The binder covers a mostly helical face of 2-hydroxychromene-2-carboxylate isomerase from Gammaproteobacteria, where nonpolar patches lie among charged and polar side chains. All structures and outcomes described here are computed, and none comes from an experiment.

Target sequence: MSTNIDFYYDFISPASYFAWMRLKELTEGTGANINYKPILLGGILKATGNTSPVTVPAKWEWIKTDFQRHADHYGIPFQLNPHFIFSTVNAMRGALWALSNGQIESYNQAMFSAAWAQGEDLSSPEALRAILTNAGFDPEQVADAMAQPQIKTALIEATDAAAKRGVFGAPTFFVNDEMFFGQDRMDWVKRALG

The starting design is an 82-residue minibinder: SSEFEFFEELLEKAENEQTVYLALQDLRGEIELILFRNGGKLSEEDVEKLEKLAEKIEKKLKELKFPEEEPDYKILRRLIHQ

A model of the two together, with the target as the first chain:
């Protein structure tokens, strides 16, 4: 009995980073297959009418504290990114390329860690080049992929499909078509795996 | 310059805010790739123009609100393939 986990994420999301870092341990011994679903969180928020917590000052202050609390609890390297909010459209296009190229896990590790452990600006040309090079990618090859109309279209369509499926934020998981929103719901995801 | 013309044309022609949002994300992505590949070869003036345009795009993206509308994929494909 093979169970599929759909994992919807955007590198702009610290909660997606925590989910990514916890995903291996959560799925250990379950035999579950992880379907990585890169999307544009901003597009999801706009399509569904959801708002970013950064637009509510008191909520944002609490969430910043809560992120550090979760990082400390799970032993995950974390710093609030000083460039937040930064553009991730190219980084997410690169994720679709990495997925089709069989390299999504090393790509995700590089991008998530750069954003939330190292505090790098994923839209900075210099930072992006260094991140890709240090992770063993050819930065020119990846940048060429990011510019391909087919990959650009695929990300837009993936984002639209996610919104139509009911995704309203990141991270979102589906297990046997059952939806779980947030890294703080991953205990429920584990229970759904059996 | 052609990026400025595209930005203004986008704002004038696209009526669907979901389409505008996605096309602006694409335009910002293209600016970042231009800087990625050509930053050291561009004049300081050209770099500054591109960075200011990216800032205008960021501000417009934050201002956009849209009803539950589907993107106009015909327009998006044309804009992406330009």
């Amino acid at each position: 009995m093979s169970t599929n986990i759909d994992f919807y994420y955007d590198f702009i999301s610290p909660a997606s980073y925590f989910a990514w870092m916890r995903l291996k341990e959560l799925t250990e011994g379950t035999g579950a297959n992880i379907n990585y679903k890169p999307i544009l969180l901003g597009g999801i928020l706009k399509a569904t009418g959801n708002t970013s917590p950064v637009t509510v000052p008191a909520k944002w202050e609490w969430i910043k504290t809560d992120f550090q609390r979760h990082a400390d609890h799970y032993g995950i390297p974390f710093q609030l990114n000083p460039h937040f909010i930064f553009s991730t459209v190219n980084a997410m296009r690169g994720a679709l390329w990495a997925l089709s190229n069989g390299q999504i896990e090393s790509y995700n590790q590089a991008m998530f860690s750069a954003a939330w452990a190292q505090g790098e600006d994923l839209s900075s040309p210099e930072a992006l080049r260094a991140i890709l090079t240090n992770a063993g990618f050819d930065p020119e090859q990846v940048a060429d992929a990011m510019a391909q109309p087919q990959i650009k279209t695929a990300l837009i369509e993936a984002t639209d499909a996610a919104a139509k499926r009911g995704v309203f934020g990141a991270p979102t998981f589906f297990v046997n078509d059952e939806m779980f929103f947030g890294q703080d719901r991953m205990d429920w995801v584990k229970r759904a795996l059996g | 310059s052609s990026e400025f013309e595209f930005f203004e044309e986008l704002l004038e022609k696209a009526e669907n805010e979901q389409t505008v949002y996605l096309a602006l994300q694409d335009l910002r992505g293209e600016i970042e790739l231009i800087l990625f590949r050509n930053g050291g070869k561009l004049s300081e003036e050209d770099v500054e123009k591109l960075e200011k345009l990216a800032e205008k795009i960021e501000k417009k993206l934050k201002e956009l609100k849209f009803p539950e509308e589907e993107p106009d994929y015909k327009i998006l494909r044309r804009l992406i393939h330009q």

Its second helix supplies most of the contacts, running from the target's Gly42 and Lys46, past Asn90, to a patch around Pro125 and Ala143. Its fourth helix lies against the target's Pro149, Lys152 and Ile156. Each variant carries one swap and is compared with the incumbent, the best design so far.

## Glycine at position 30

As a result of E30G, predicted affinity decreases. Glu30, in the binder's second helix, forms a salt bridge with the target's Lys152, and the glycine variant has no reliably modelled pose. Glycine removes the charge and tends to destabilize helices, so either effect could be responsible.

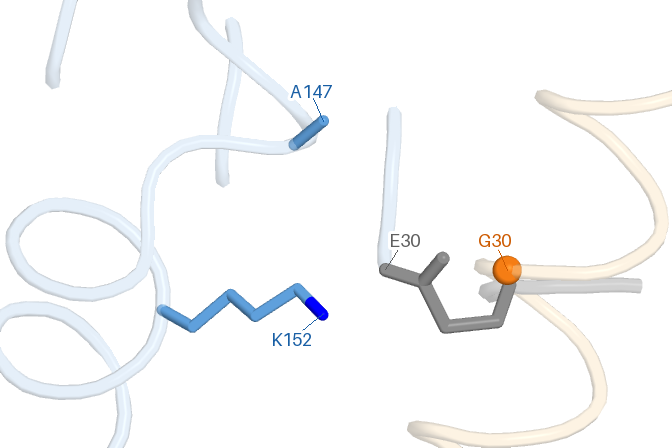
E30G beside the target's Ala147 and Lys152, with the old side chain in gray, the new one in orange and target residues in blue. In every panel, a dashed line is a polar contact in that particular model; some don't hold up in repeat predictions, and the text doesn't count them.

## Tyrosine at position 66

With F66Y, predicted binding is roughly preserved. Either ring at this binder loop position rests against the target's Lys46. The pose shifts, and the binder's Tyr21 loses contact with the target's Gly43, as does its Tyr73 with Ile156 and Asp160. The added hydroxyl brings no evident benefit, and the starting design remains the incumbent.

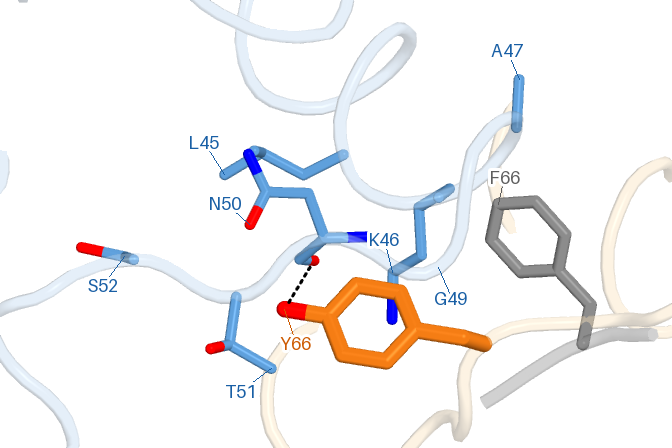
F66Y with the target's Lys46 and neighbors from Leu45 to Ser52.

## Leucine at position 30

E30L yields a binder expected to grip the target less firmly than the incumbent. Again the complex cannot be modelled with confidence. Leucine suits a helix well but cannot pair with the target's Lys152, so the missing negative charge is the likeliest explanation for both results at this position.

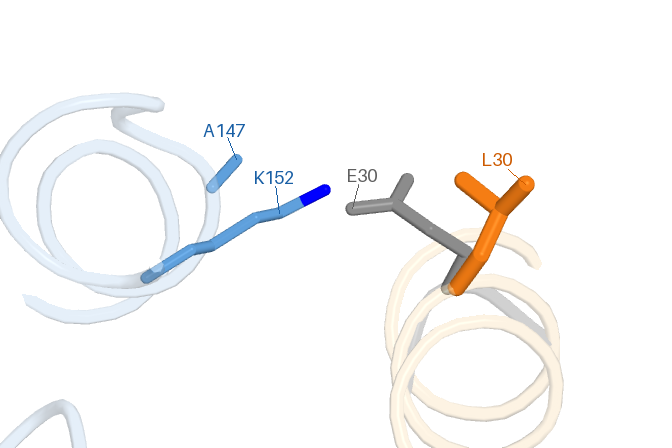
E30L near the target's Ala147 and Lys152.

## Isoleucine at position 36

In terms of predicted binding, F36I is a large step backward. Phe36, late in the binder's second helix, nestles among the target's Pro125, Leu128, Arg129, Pro139 and Ala143, and makes a backbone hydrogen bond to Arg129. With isoleucine, no dependable pose emerges. Greasiness alone seems insufficient: a shorter, branched side chain probably cannot span this pocket as a flat ring does.

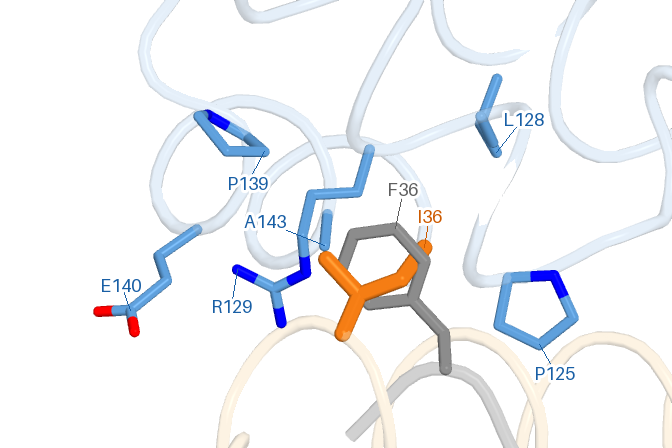
F36I among the target's Pro125, Leu128, Arg129, Pro139 and Ala143.

## Alanine at position 29

For variant G29A, computed affinity is higher than the incumbent's. Gly29, in the middle of the binder's second helix, offers only a backbone hydrogen bond to the target's Asn90. Alanine keeps that bond and sets a methyl group against the target's Val89. This added packing, perhaps helped by a steadier helix, appears to outweigh the contacts lost between binder Tyr21 and target Gly42 and Gly43, and between binder Arg28 and target Ser87. The G29A design becomes the incumbent.

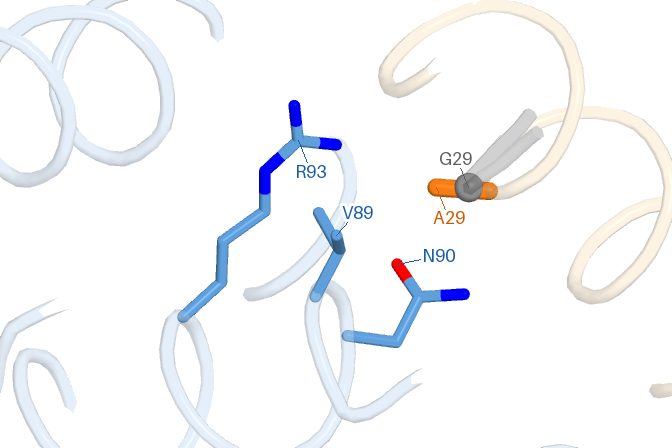
G29A facing the target's Val89, Asn90 and Arg93.

## Asparagine at position 32

As a result of E32N, predicted affinity falls sharply. In the incumbent, the binder's Glu32 hydrogen-bonds to the target's Asn90 and lies against Ser123. The asparagine variant cannot be placed reliably on the target. Although still polar, asparagine is shorter, uncharged and less suited to a helix, and any of these differences may matter.

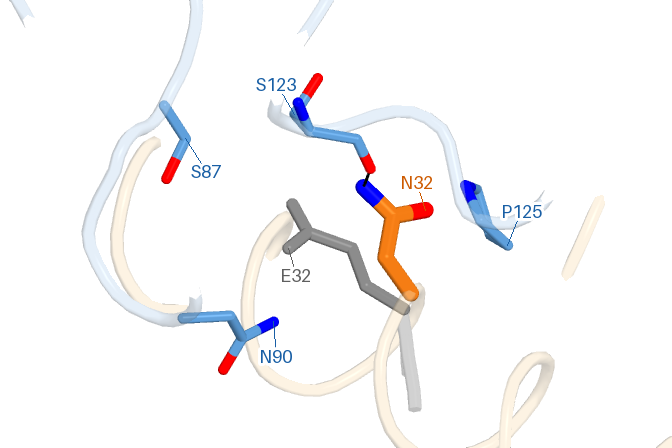
E32N with the target's Ser87, Asn90, Ser123 and Pro125.

## Glutamine at position 26

With D26Q, predicted binding is diminished. Asp26, in the binder's second helix, forms salt bridges with both Arg93 and Lys152 of the target. Glutamine makes a hydrogen bond to Arg93 and reaches Ile156, but gives up both ion pairs. The pose shifts, and among other changes the binder's Glu30 picks up a salt bridge with Arg93. These gains apparently do not replace a carboxylate serving two basic residues at once.

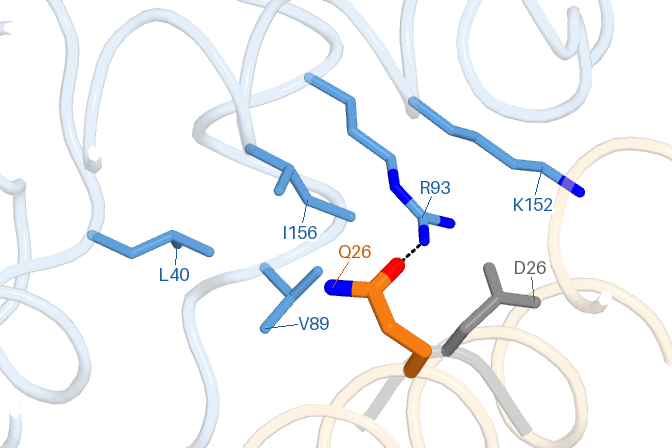
D26Q amid the target's Val89, Arg93, Lys152 and Ile156.

## Lysine at position 33

L33K yields a binder expected to grip the target far less firmly than the incumbent. The binder's Leu33 fits against the target's Asn90, Ala143, Met146 and Ala147, whereas the lysine variant has no trustworthy pose. Lysine would put a positive charge on a largely nonpolar patch close to the target's own Lys152, which plausibly explains the loss.

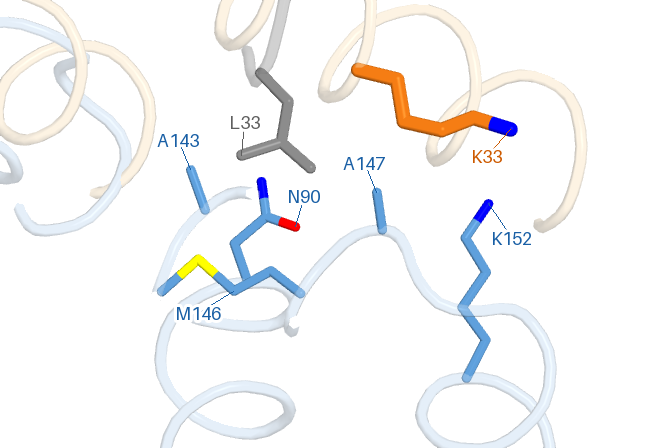
L33K, superimposed on the earlier design's pose, with the target's Asn90, Ala143, Met146, Ala147 and Lys152.

## Tyrosine at position 18

In terms of predicted binding, Q18Y is neither a gain nor a loss. At this position early in the binder's second helix, neither glutamine nor tyrosine touches the target consistently. Elsewhere, binder Tyr21 regains target Gly42, while binder Arg77 loses its salt bridge with target Glu157. A large ring seems to add little without a surface to lie on, and the swap is not carried forward.

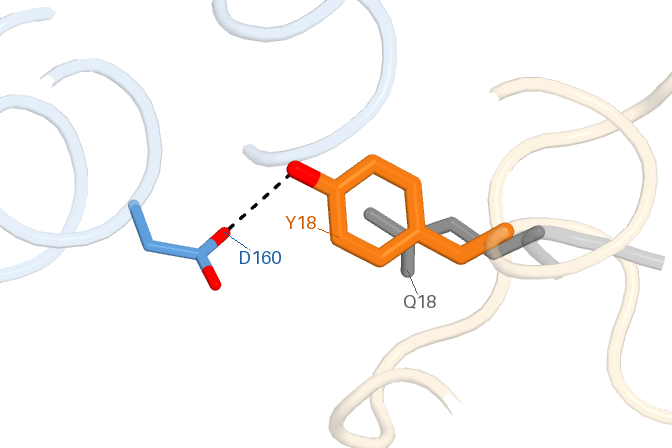
Q18Y shown with the target's Asp160.

## Tryptophan at position 36

For variant F36W, computed affinity is far lower than the incumbent's. The modelling finds no convincing pose to replace the one in which the binder's Phe36 sits between the target's Pro125 and Pro139. Tryptophan is aromatic, but its fused rings are probably too broad for the pocket. Together with the isoleucine result, this suggests a site selective for shape.

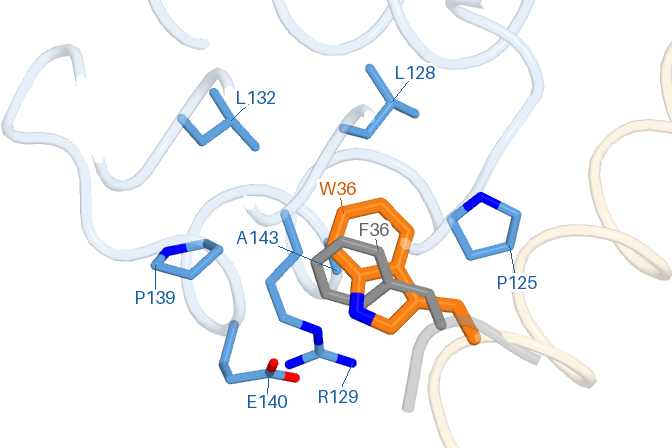
F36W with the target's Pro125, Leu128, Arg129, Leu132, Pro139 and Ala143.

## Threonine at position 80

As a result of I80T, predicted affinity decreases. In the incumbent, Ile80 of the binder's fourth helix leans on the target's Lys152 and makes a backbone hydrogen bond to it. Threonine keeps the packing but hydrogen-bonds to the target's Thr153 instead. The pose shifts, restoring binder contacts with target Gly42 and Ser87, while binder His81 leaves target Pro149 and binder Asp26 no longer lies against Lys152. The new hydrogen bond may not repay the lost nonpolar bulk.

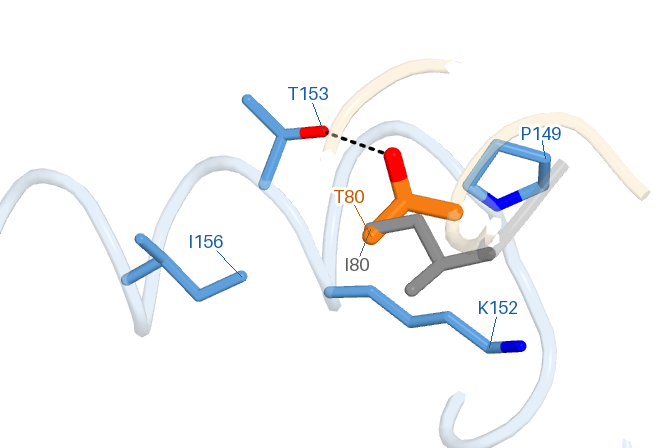
I80T beside the target's Pro149, Lys152, Thr153 and Ile156.

## Leucine at position 32

With E32L, predicted binding is greatly diminished. The binder adopts a different pose, in which Leu32 touches the target's Pro125 in place of glutamate's contacts with Asn90 and Ser123. Since polar asparagine and helix-friendly leucine both fare badly, this position seems to need glutamate's reach, its charge, or both.

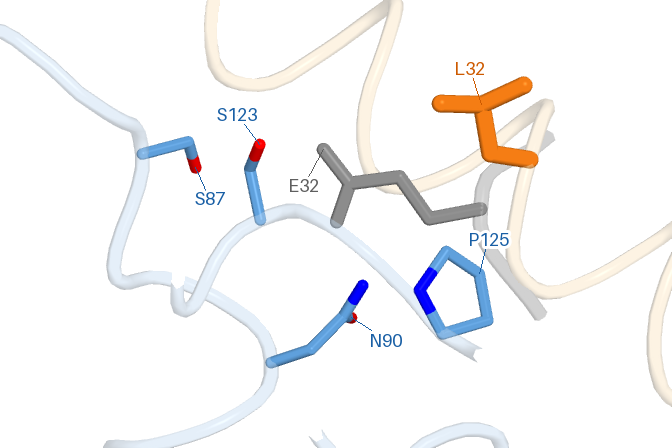
E32L near the target's Ser87, Asn90, Ser123 and Pro125.

## Phenylalanine at position 35

L35F yields a binder expected to grip the target far more firmly than the incumbent. Leu35, in the binder's second helix, rests on the target's Pro125, yet the phenylalanine only grazes it, so local contacts do not explain the gain.

The pose shifts, and Phe6 of the binder's first helix now meets the target's Pro149, Lys152 and Ile156. This distant nonpolar packing may be the source of the improvement. It comes with the loss of hydrogen bonds from binder Glu32 to target Asn90 and from binder Leu64 to target Lys46, and of Asp26's packing against Lys152, though that salt bridge survives. The design carrying G29A and L35F becomes the incumbent.

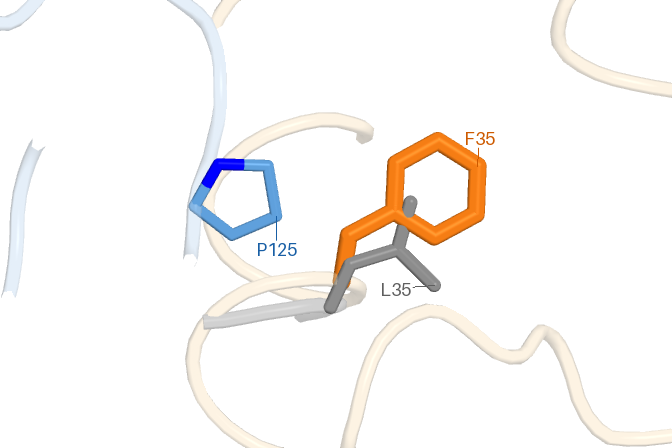
L35F shown with the target's Pro125.

## Histidine at position 26

In terms of predicted binding, D26H is a large step backward. Histidine touches the target's Leu40, Val89 and Ile156 and hydrogen-bonds to Arg93, but both of aspartate's salt bridges are gone. The binder's Glu17 and Glu30 gain ion pairs with target Lys46 and Arg93, respectively, while its Phe6 leaves Pro149 and its Gln25 leaves Val89. As with glutamine, extra packing seems a poor substitute for a negative charge here.

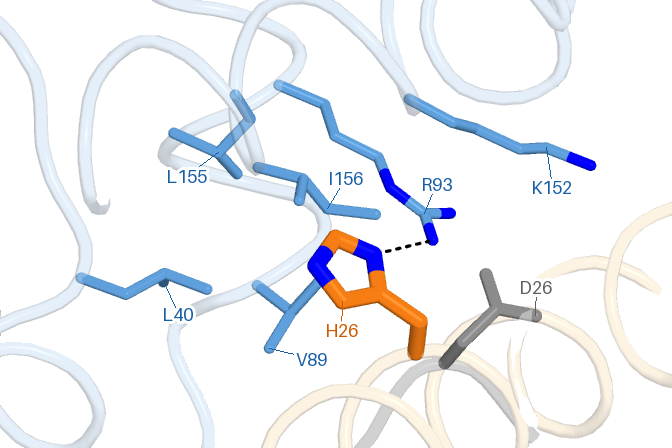
D26H among the target's Leu40, Val89, Arg93, Lys152 and Ile156.

## Tyrosine at position 36

For variant F36Y, computed affinity is similar to the incumbent's. Tyrosine keeps all of phenylalanine's contacts, and adds a hydrogen bond to the backbone of the target's Pro139. The pocket thus appears to accept a six-membered ring with or without a hydroxyl. The new bond may merely offset the cost of taking that hydroxyl out of water, and the incumbent keeps Phe36.

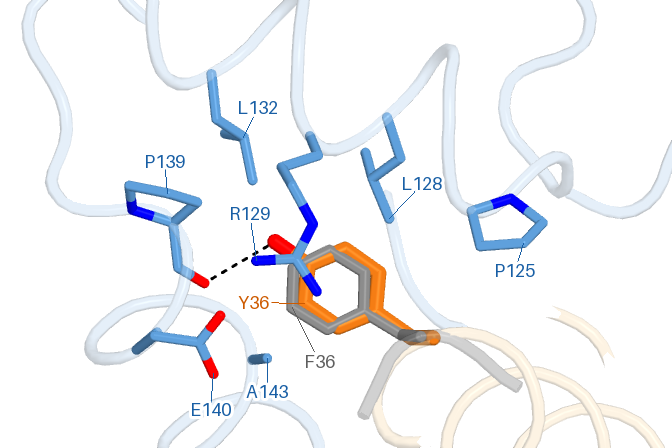
F36Y with the target's Pro125, Leu128, Arg129, Pro139 and Ala143.

## What the target wants from a binder

The best design overall combines G29A and L35F. It is predicted to bind far better than the starting design, with a confidently modelled interface.

Final sequence: SSEFEFFEELLEKAENEQTVYLALQDLRAEIELIFFRNGGKLSEEDVEKLEKLAEKIEKKLKELKFPEEEPDYKILRRLIHQ

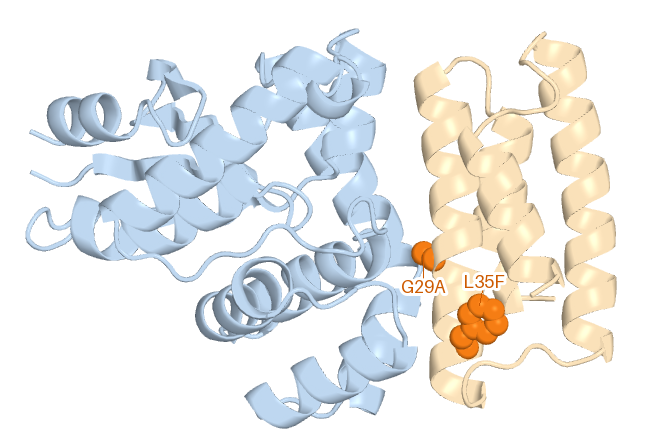
The final complex, with the target in pale blue, the binder in pale orange and the side chains that differ from the start as orange spheres.

The predictions favor an interface carried by the binder's second helix. Position 36 needs a six-membered aromatic ring, phenylalanine or tyrosine, in the pocket between the target's Pro125 and Pro139. Leucine suits position 33 against the target's Ala143, Met146 and Ala147, and alanine suits position 29 against Val89. On the polar side, the binder's Asp26 and Glu30 answer the target's Arg93 and Lys152, while Glu32 is preferred beside Ser123, even though its hydrogen bond to Asn90 is absent from the final design. Phenylalanine is favored at position 35, possibly for a pose that brings the binder's Phe6 onto the target.

The predictions argue against removing the acids at binder positions 26, 30 and 32, placing lysine at 33, using isoleucine or tryptophan at 36, or trading Ile80 for threonine. Tyrosine at 18 or 66 is tolerated without benefit. Throughout, matching the target's charge and shape appears to matter more than simply adding contacts.